Engineering an antibody Fv against Coil containing protein

The target is Coil containing protein: MRFELSQRVFRGKRMNHHQLEKDIQHLEHVISHISAEDRIPLSYWRNRIDSVSDAVRMPTQVNRIKRLNAALAALEERQKD

The starting Fv, with VH and VL each numbered sequentially: VH: QVQLVQSGAEVKKPGSSVKVSCKASGGTLSIAEVSWVRQAPGQGLEWMGWIYLLENITNYAQKFQGRVIITADESSNTAYMELNSLKSEDTAVYYCAKDDKKKDKKKGEIISIPFAIWGQGTMVTVSS VL: DIVLTQTPLSLPVSLGDQASISCRSSQSLVDSKGNNYLHWYLQKPGQSPKLLIYKASNRLSGVPDRFSGSGSGTDFTLKISRVEAEDLGVYFCSQATRDYPDTFGAGTKLELK

The two are predicted to dock like this:
Amino acid sequence: MRFELSQRVFRGKRMNHHQLEKDIQHLEHVISHISAEDRIPLSYWRNRIDSVSDAVRMPTQVNRIKRLNAALAALEERQKD
Amino acid sequence: QVQLVQSGAEVKKPGSSVKVSCKASGGTLSIAEVSWVRQAPGQGLEWMGWIYLLENITNYAQKFQGRVIITADESSNTAYMELNSLKSEDTAVYYCAKDDKKKDKKKGEIISIPFAIWGQGTMVTVSS
Amino acid sequence: DIVLTQTPLSLPVSLGDQASISCRSSQSLVDSKGNNYLHWYLQKPGQSPKLLIYKASNRLSGVPDRFSGSGSGTDFTLKISRVEAEDLGVYFCSQATRDYPDTFGAGTKLELK
């Protein structure tokens, strides 16, 4: 079940500037509500953040991605134990 | 507090379809996981499937795969469950349910409490 | 799928009795951190289920302290120290692990003798 969800979302692609900013804002809203106990696996969110990180070039967006990565990494660390 | 209000009871013939709505108030479904659970008369609870509205990700119990379609409309804050090719054994009360989330004071992490919030149920009767 | 087996299926009581309801899982519900993803609900006639206890032993706010949950892994128990009229109905256990479809026990009807 969770493995299939990760596979379904692997189809991310390059985004224009407006979509990228919307995705960063979306992830910033969602990251504070994510739990390692959710049905959506953390690997799904990792893929979403990595996709945005690969597309970003503006310095202010880079800092926001750093914060998203840190928050997700904390969740991933709690799940491993 | 989020409340879930479902559409009214339905009487259906075998072979037809039903679509039940589940509207949230007092909060948004956009970051929520919404499940559909049914209960046949005198029987236990049976999980049918789930949607994460914001990502439009669905997963269905194998028993219902191919007959159930779970959707959502973010603008109306409403989730839907459609069950096709109805049979008499599909006579049941259909519930939507969502998780509650709490912040763990000790670690500051979010914990998920499954099926904490339930709709009032929608009776669907399939009669020949 | 994870099968949850509840016993008994019917539990006749007098008001003031202790009640004990068992839920046994076909697979372990405990994670490496000791969390048990087993939950207890009460469904009164004509109503939707209401959560009482999450993660085996955590009472939801507003649930009377006469309710307690215990157990770990595959064997879980819900106890009511002194049954009151408002406690009558059907009790369900459920599991919500991340790796399997959610499943529910068949229910235990708590009813007057």

All structures and binding outcomes described here are computed predictions, not measurements.

1. Once VH T to R at position 58, VH I to K at position 110 and VL R to K at position 98 are in the sequence, predicted affinity is lower. VH R58 loses a backbone hydrogen bond to target R8. VH I110 rests against target S35 and bonds to it through the backbone, whereas the lysine bonds to the backbone of target S32 instead. VL K98 avoids a like-charge approach to target R2, but any relief appears to be outweighed. The starting Fv remains the working design.

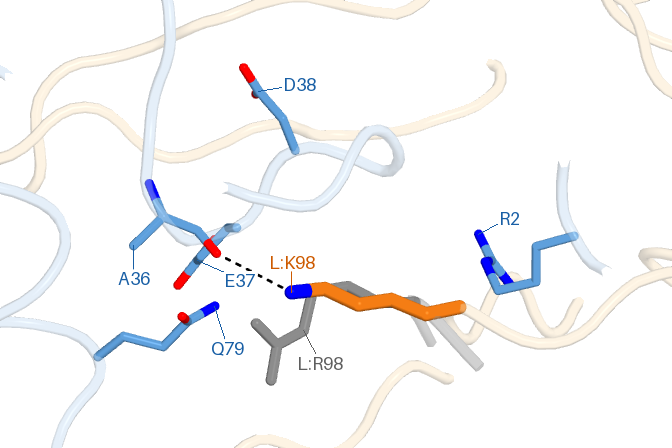
VL R to K at position 98, with the old side chain gray, the new one orange, and target R2, A36, E37, D38 and Q79 blue. Throughout, dashed lines are the polar contacts of just the one model drawn; the discussion ignores those that don't recur across predictions.

2. Swap in VH E to L at position 55 and VH I to T at position 57, and the Fv ends up a far weaker predicted binder. VH E55 forms a salt bridge with target R48 and hydrogen bonds with target H26 and Y44, none of which a leucine side chain can supply. VH I57 lies against target L5, V9 and Y44. The mutant cannot be placed reliably, so blaming the loss of these contacts is an inference. Neither mutation is kept.

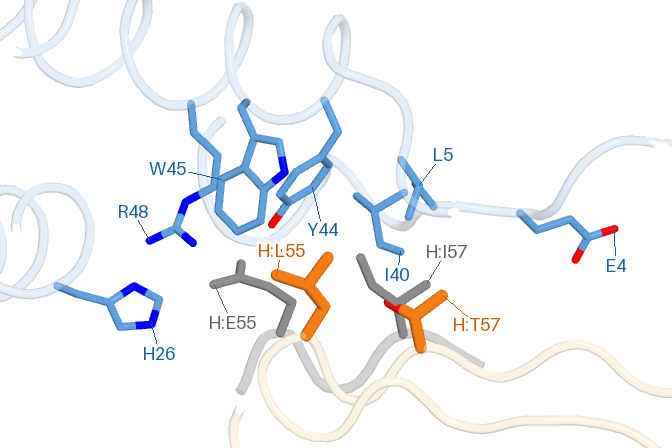
VH E to L at position 55 and I to T at position 57, with target L5, H26, Y44, W45 and R48.

3. If VH N to H at position 59, VL Y to R at position 100 and VL P to E at position 101 go ahead, the working design is expected to be roughly matched. VH H59 adds a hydrogen bond to the backbone of target M1 and reaches target F3, while VL E101 and VH W47 no longer lie against target M1. The gains and losses seem to cancel, and the working design stands.

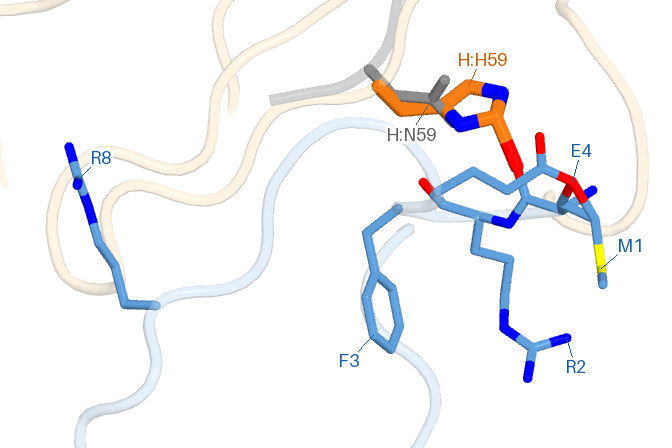
VH N to H at position 59, with target M1, R2 and F3.

4. The predicted binding outcome for VH Y to T at position 52 and VH D to M at position 99, compared with the working design, is a wash. The smaller VH T52 still touches target I40 but not target W45, and VH M99 cannot keep the salt bridge to target R39. VH L54 picks up target V30 and W45, which may compensate. The mutant is set aside.

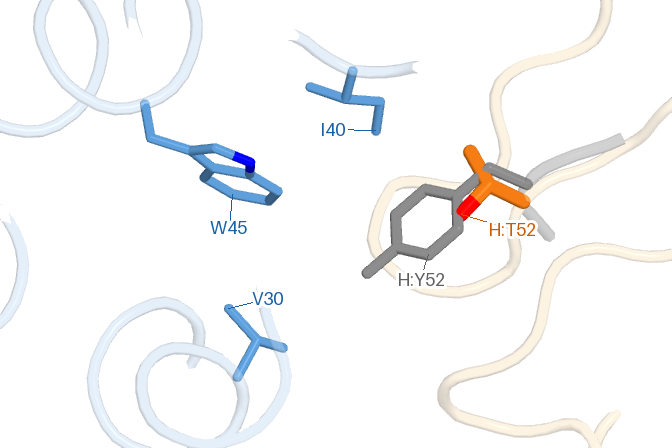
VH Y to T at position 52, with target V30, I40 and W45.

5. The computed affinity conferred by VH I to N at position 57 and VH F to W at position 115 trails that of the working design. A polar amide replaces the isoleucine beside target L5, V9 and Y44, and a larger ring replaces one that only grazes target R39. The mutant's binding geometry is too uncertain to show which change matters. Both are dropped.

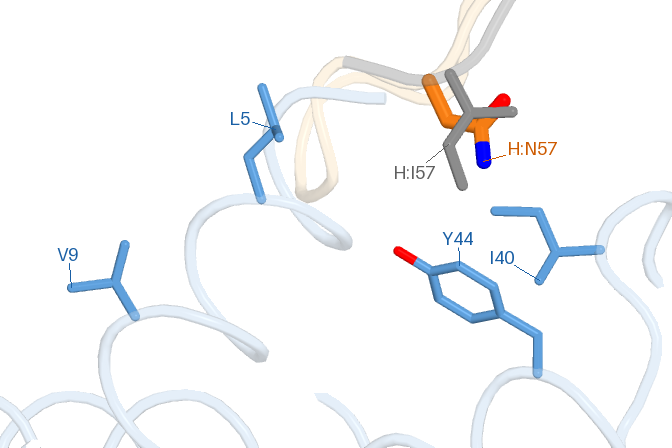
VH I to N at position 57, with target L5, V9, I40 and Y44.

6. Once VH carries S to D at position 30, I to T at position 31 and I to L at position 110, predicted affinity is higher. VH D30 hydrogen-bonds to target H29, where serine makes no lasting contact, and VH T31 touches target H29 as well as H33. VH L110 preserves the contacts with target S35 and adds packing against target H33. Fuller coverage of these histidines may explain the gain, though no single mutation can be credited. This mutant becomes the working design.

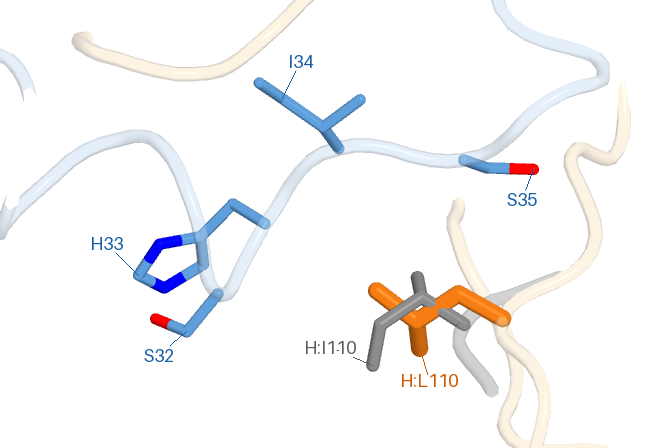
VH I to L at position 110, with target S32, H33, I34 and S35.

7. Swap in VH E to L at position 33, VH D to N at position 99 and VH K to Y at position 103, and the Fv is predicted to bind much like the working design. VH L33 removes a negative charge near target D38 but gives up hydrogen bonds to the backbone of target R39 and I40. VH N99 loses the salt bridge to target R39, and VH position 103 stays out of steady contact. Reduced repulsion may offset the lost bonds. The mutations are not retained.

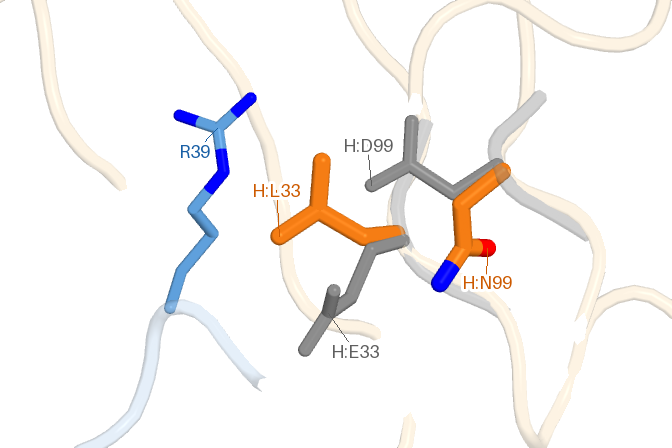
VH E to L at position 33 and D to N at position 99 beside target R39, with the old binder superimposed on the new pose.

8. If VH L to I at position 54, VH L to E at position 110 and VL Y to N at position 37 go ahead, the working design remains the better predicted binder and is kept. VH I54 gains contact with target V30, but VH E110 leaves target H33 and only brushes target S35. The short VL N37 loses the ring's contact with target E37. A new carboxylate may also be unwelcome near the acidic target E37 and D38.

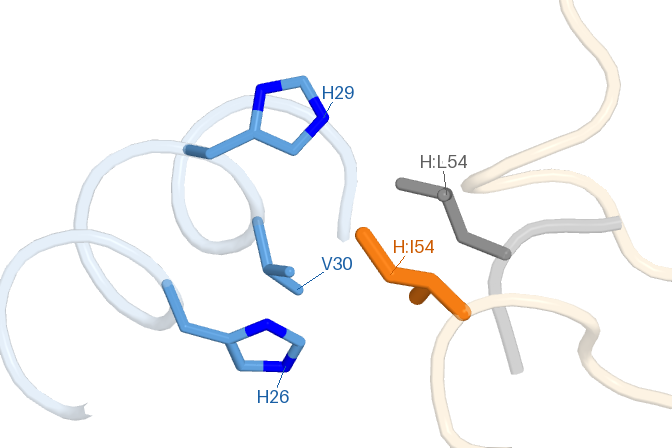
VH L to I at position 54, with target H26, H29 and V30.

9. For VH D to Q at position 30, VH L to E at position 110 and VL Y to M at position 37, the modelled outcome against the working design is a loss. VH Q30 maintains the hydrogen bond to target H29. VH E110 again forfeits the packing and backbone bond that leucine makes, and VL M37 fails to settle against target E37. Both positions change together here and in mutant 8, so their effects cannot be separated. The mutant is discarded.

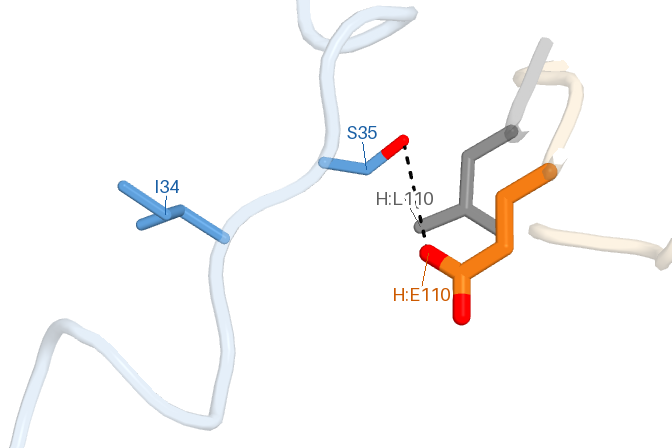
VH L to E at position 110 beside target I34 and S35, with the old binder superimposed on the new pose.

10. The predicted affinity conferred by VH S to V at position 112 and VL Y to F at position 37 exceeds that of the working design. Each mutation removes a hydroxyl while preserving contact with target E37, and VH V112 retains the backbone hydrogen bond to it. Nonpolar groups may suit the carbon stem of that glutamate. Meanwhile, target R39 trades a salt bridge with VH D99 for one with VH E33. The contacts alone do not clearly explain the gain. Both mutations enter the working design.

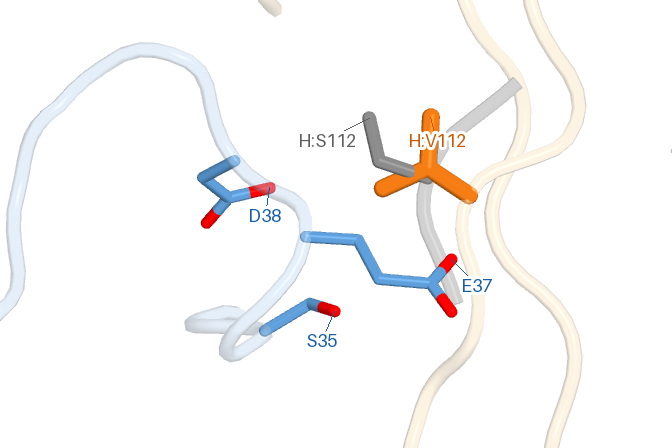
VH S to V at position 112, with target S35, E37 and D38.

11. Once VH carries D to R at position 30, Y to I at position 52 and E to D at position 55, computed affinity is lower. VH R30 still bonds to target H29, and VH D55 keeps the links to target H26, Y44 and R48. VH I52 loses target W45, but so does threonine in mutant 4, without a net penalty. The shorter aspartate may bond with poorer geometry, although the contacts leave the cause open. The working design is unchanged.

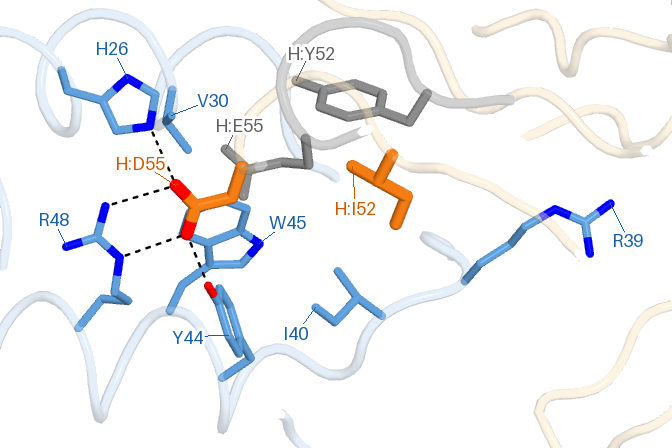
VH E to D at position 55 and Y to I at position 52, with target H26, I40, Y44, W45 and R48.

12. Swap in VH L to A at position 54, VH F to L at position 115 and VL K to R at position 33, and the Fv ends up a stronger predicted binder. VH A54 exchanges packing against target H26 for a backbone hydrogen bond to it. VH L115 loses a glancing contact with target R39, and VL R33 stays against target D81 but loses a bond to the backbone of target R78. Smaller VH side chains may let the loops settle better, but the contacts offer no clear explanation. All three mutations are carried forward.

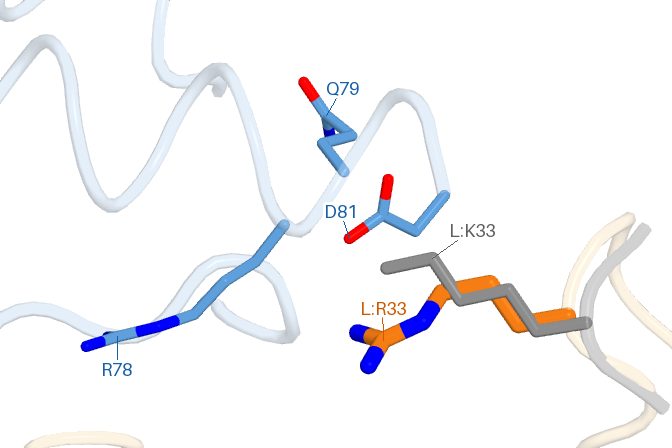
VL K to R at position 33 beside target R78, Q79 and D81, with the old binder superimposed on the new pose.

13. If VH D to E at position 100, VL A to Q at position 96 and VL T to I at position 97 go ahead, the working design is about matched in predicted binding. Neither acid at VH position 100 engages the target steadily. VL Q96 reaches target R39, as do VH S35 and VH D99, while VL I97 loses a faint contact with it. More partners for this arginine bring no evident benefit, and the mutant is not adopted.

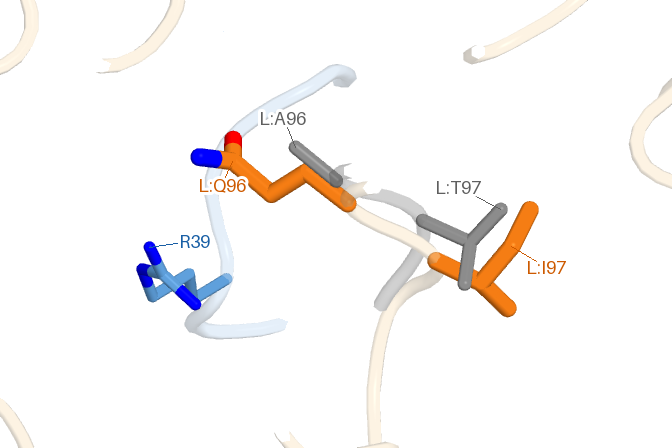
VL A to Q at position 96 and T to I at position 97, with target R39.

14. The predicted outcome for VH E to W at position 55, VH E to Q at position 109 and VL D to T at position 102, relative to the working design, is a large loss. VH W55 spreads across target H26, L27, W45 and R48 but lacks the glutamate's hydrogen bonds and salt bridge. VL T102 reduces a salt bridge with target R39 to a hydrogen bond, while VH Q109 still touches target R78. Bulk apparently cannot replace the lost charge pairs. The mutations are rejected.

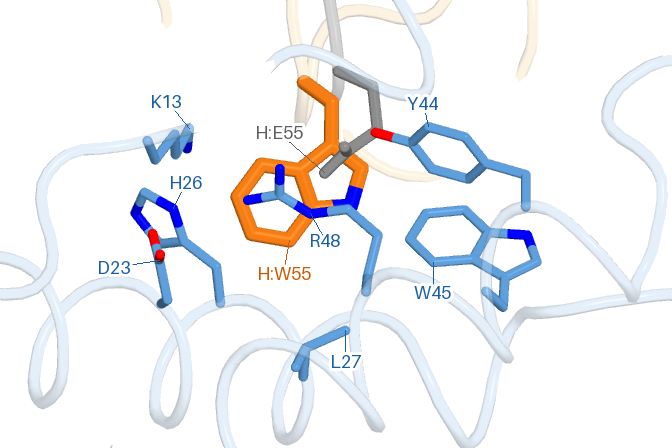
VH E to W at position 55, with target H26, L27, Y44, W45 and R48.

15. The modelled affinity conferred by VH T to I at position 31, VH E to D at position 55 and VL D to Y at position 99 trails that of the working design. VH I31 keeps target H33 but loses target H29. VH D55 preserves the polar bonds yet no longer rests on target W45, again suggesting that reach matters as well as charge. VL Y99 gives up only marginal contacts with the target's N-terminus. None is kept.

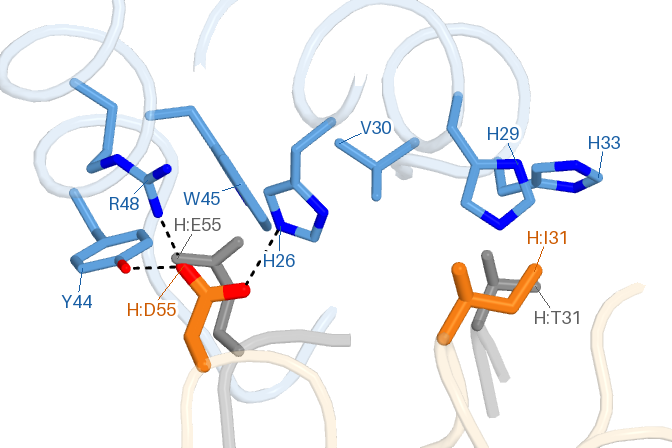
VH E to D at position 55 and T to I at position 31, with target H26, H29, H33, Y44, W45 and R48.

16. Once VH D to L at position 30, VH I to Q at position 57 and VL Y to A at position 100 are in the sequence, predicted affinity is essentially unchanged. VH L30 loses the hydrogen bond to target H29, and VL A100 loses a backbone bond to target M1. VH Q57 keeps target Y44 and adds target I40, so a polar residue can fit here. Renewed contacts between VH E33 and target R39 may help balance the losses. The working design stays.

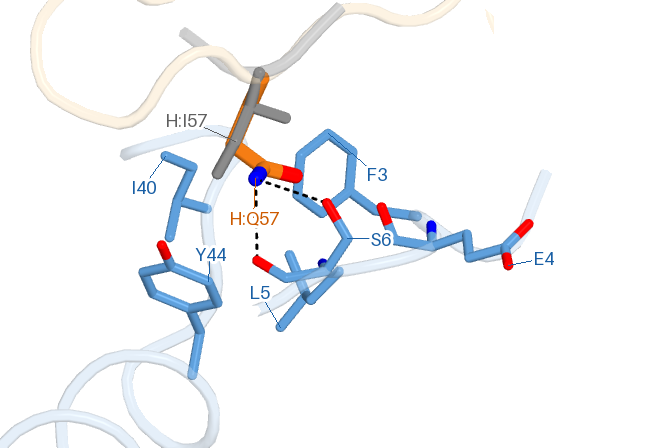
VH I to Q at position 57, with target L5, I40 and Y44.

17. Swap in VH N to G at position 56, VH V to P at position 112 and VL R to K at position 98, and the Fv is expected to bind about as well as the working design. VH G56 loses a backbone bond to target R8. VH P112, which has no amide hydrogen, loses the one to target E37 but lies against target S35 and E37. VL K98 gives up bonds to the backbone of target A36 and D38. The contacts do not explain why this costs so little. The mutant is not taken forward.

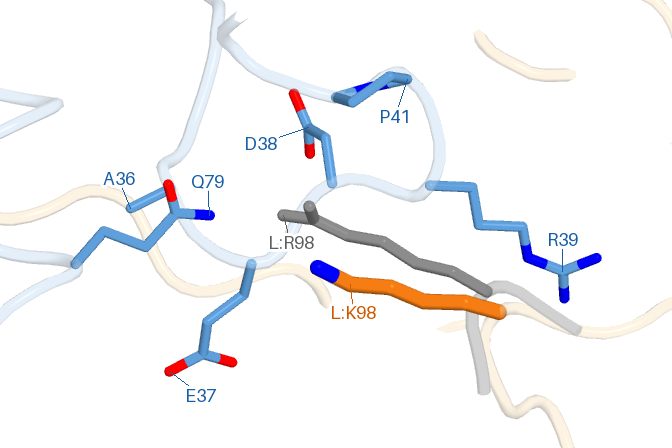
VL R to K at position 98, with target A36, E37, D38 and R39.

The best design overall is mutant 12, which includes the mutations of mutants 6 and 10 and is predicted to bind far better than the starting Fv, through a confidently modelled interface: VH: QVQLVQSGAEVKKPGSSVKVSCKASGGTLDTAEVSWVRQAPGQGLEWMGWIYLAENITNYAQKFQGRVIITADESSNTAYMELNSLKSEDTAVYYCAKDDKKKDKKKGELIVIPLAIWGQGTMVTVSS VL: DIVLTQTPLSLPVSLGDQASISCRSSQSLVDSRGNNFLHWYLQKPGQSPKLLIYKASNRLSGVPDRFSGSGSGTDFTLKISRVEAEDLGVYFCSQATRDYPDTFGAGTKLELK

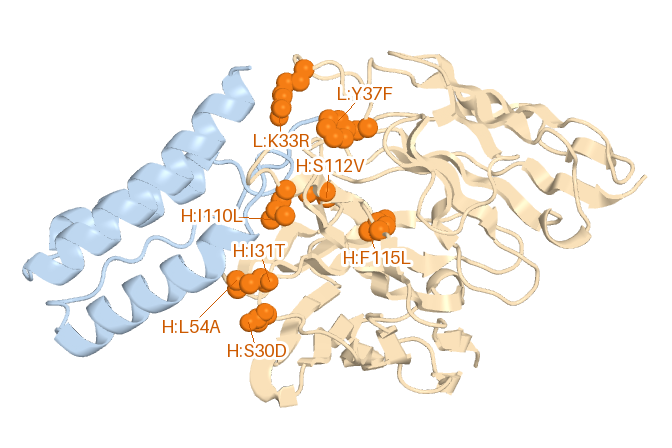
The final complex, with the target pale blue, the binder pale orange and the side chains that differ from the start as orange spheres.

Because every mutant combines mutations, the preferences of individual positions are inferences. The predictions most consistently favor glutamate at VH position 55, where it meets target H26, Y44, W45 and R48. Along the target's stretch from H33 to E37, they favor nonpolar side chains: leucine at VH position 110, valine at VH position 112 and phenylalanine at VL position 37. Small residues at VH positions 30, 31 and 54 accompany predicted gains at the target's histidines, although the hydrogen bond from VH D30 appears dispensable.

Around these positions, the favored design pairs VL D102 and VH E33 with target R39, VL K55 with target E37, and VH K101 with target D38, while the rings of VH W50 and Y52 cover target I40. VH position 99 and the contacts with the target's N-terminus seem tolerant of change. The predictions argue against shortening VH E55 or making it hydrophobic, placing either charge at VH position 110, and removing the aromatic ring at VL position 37.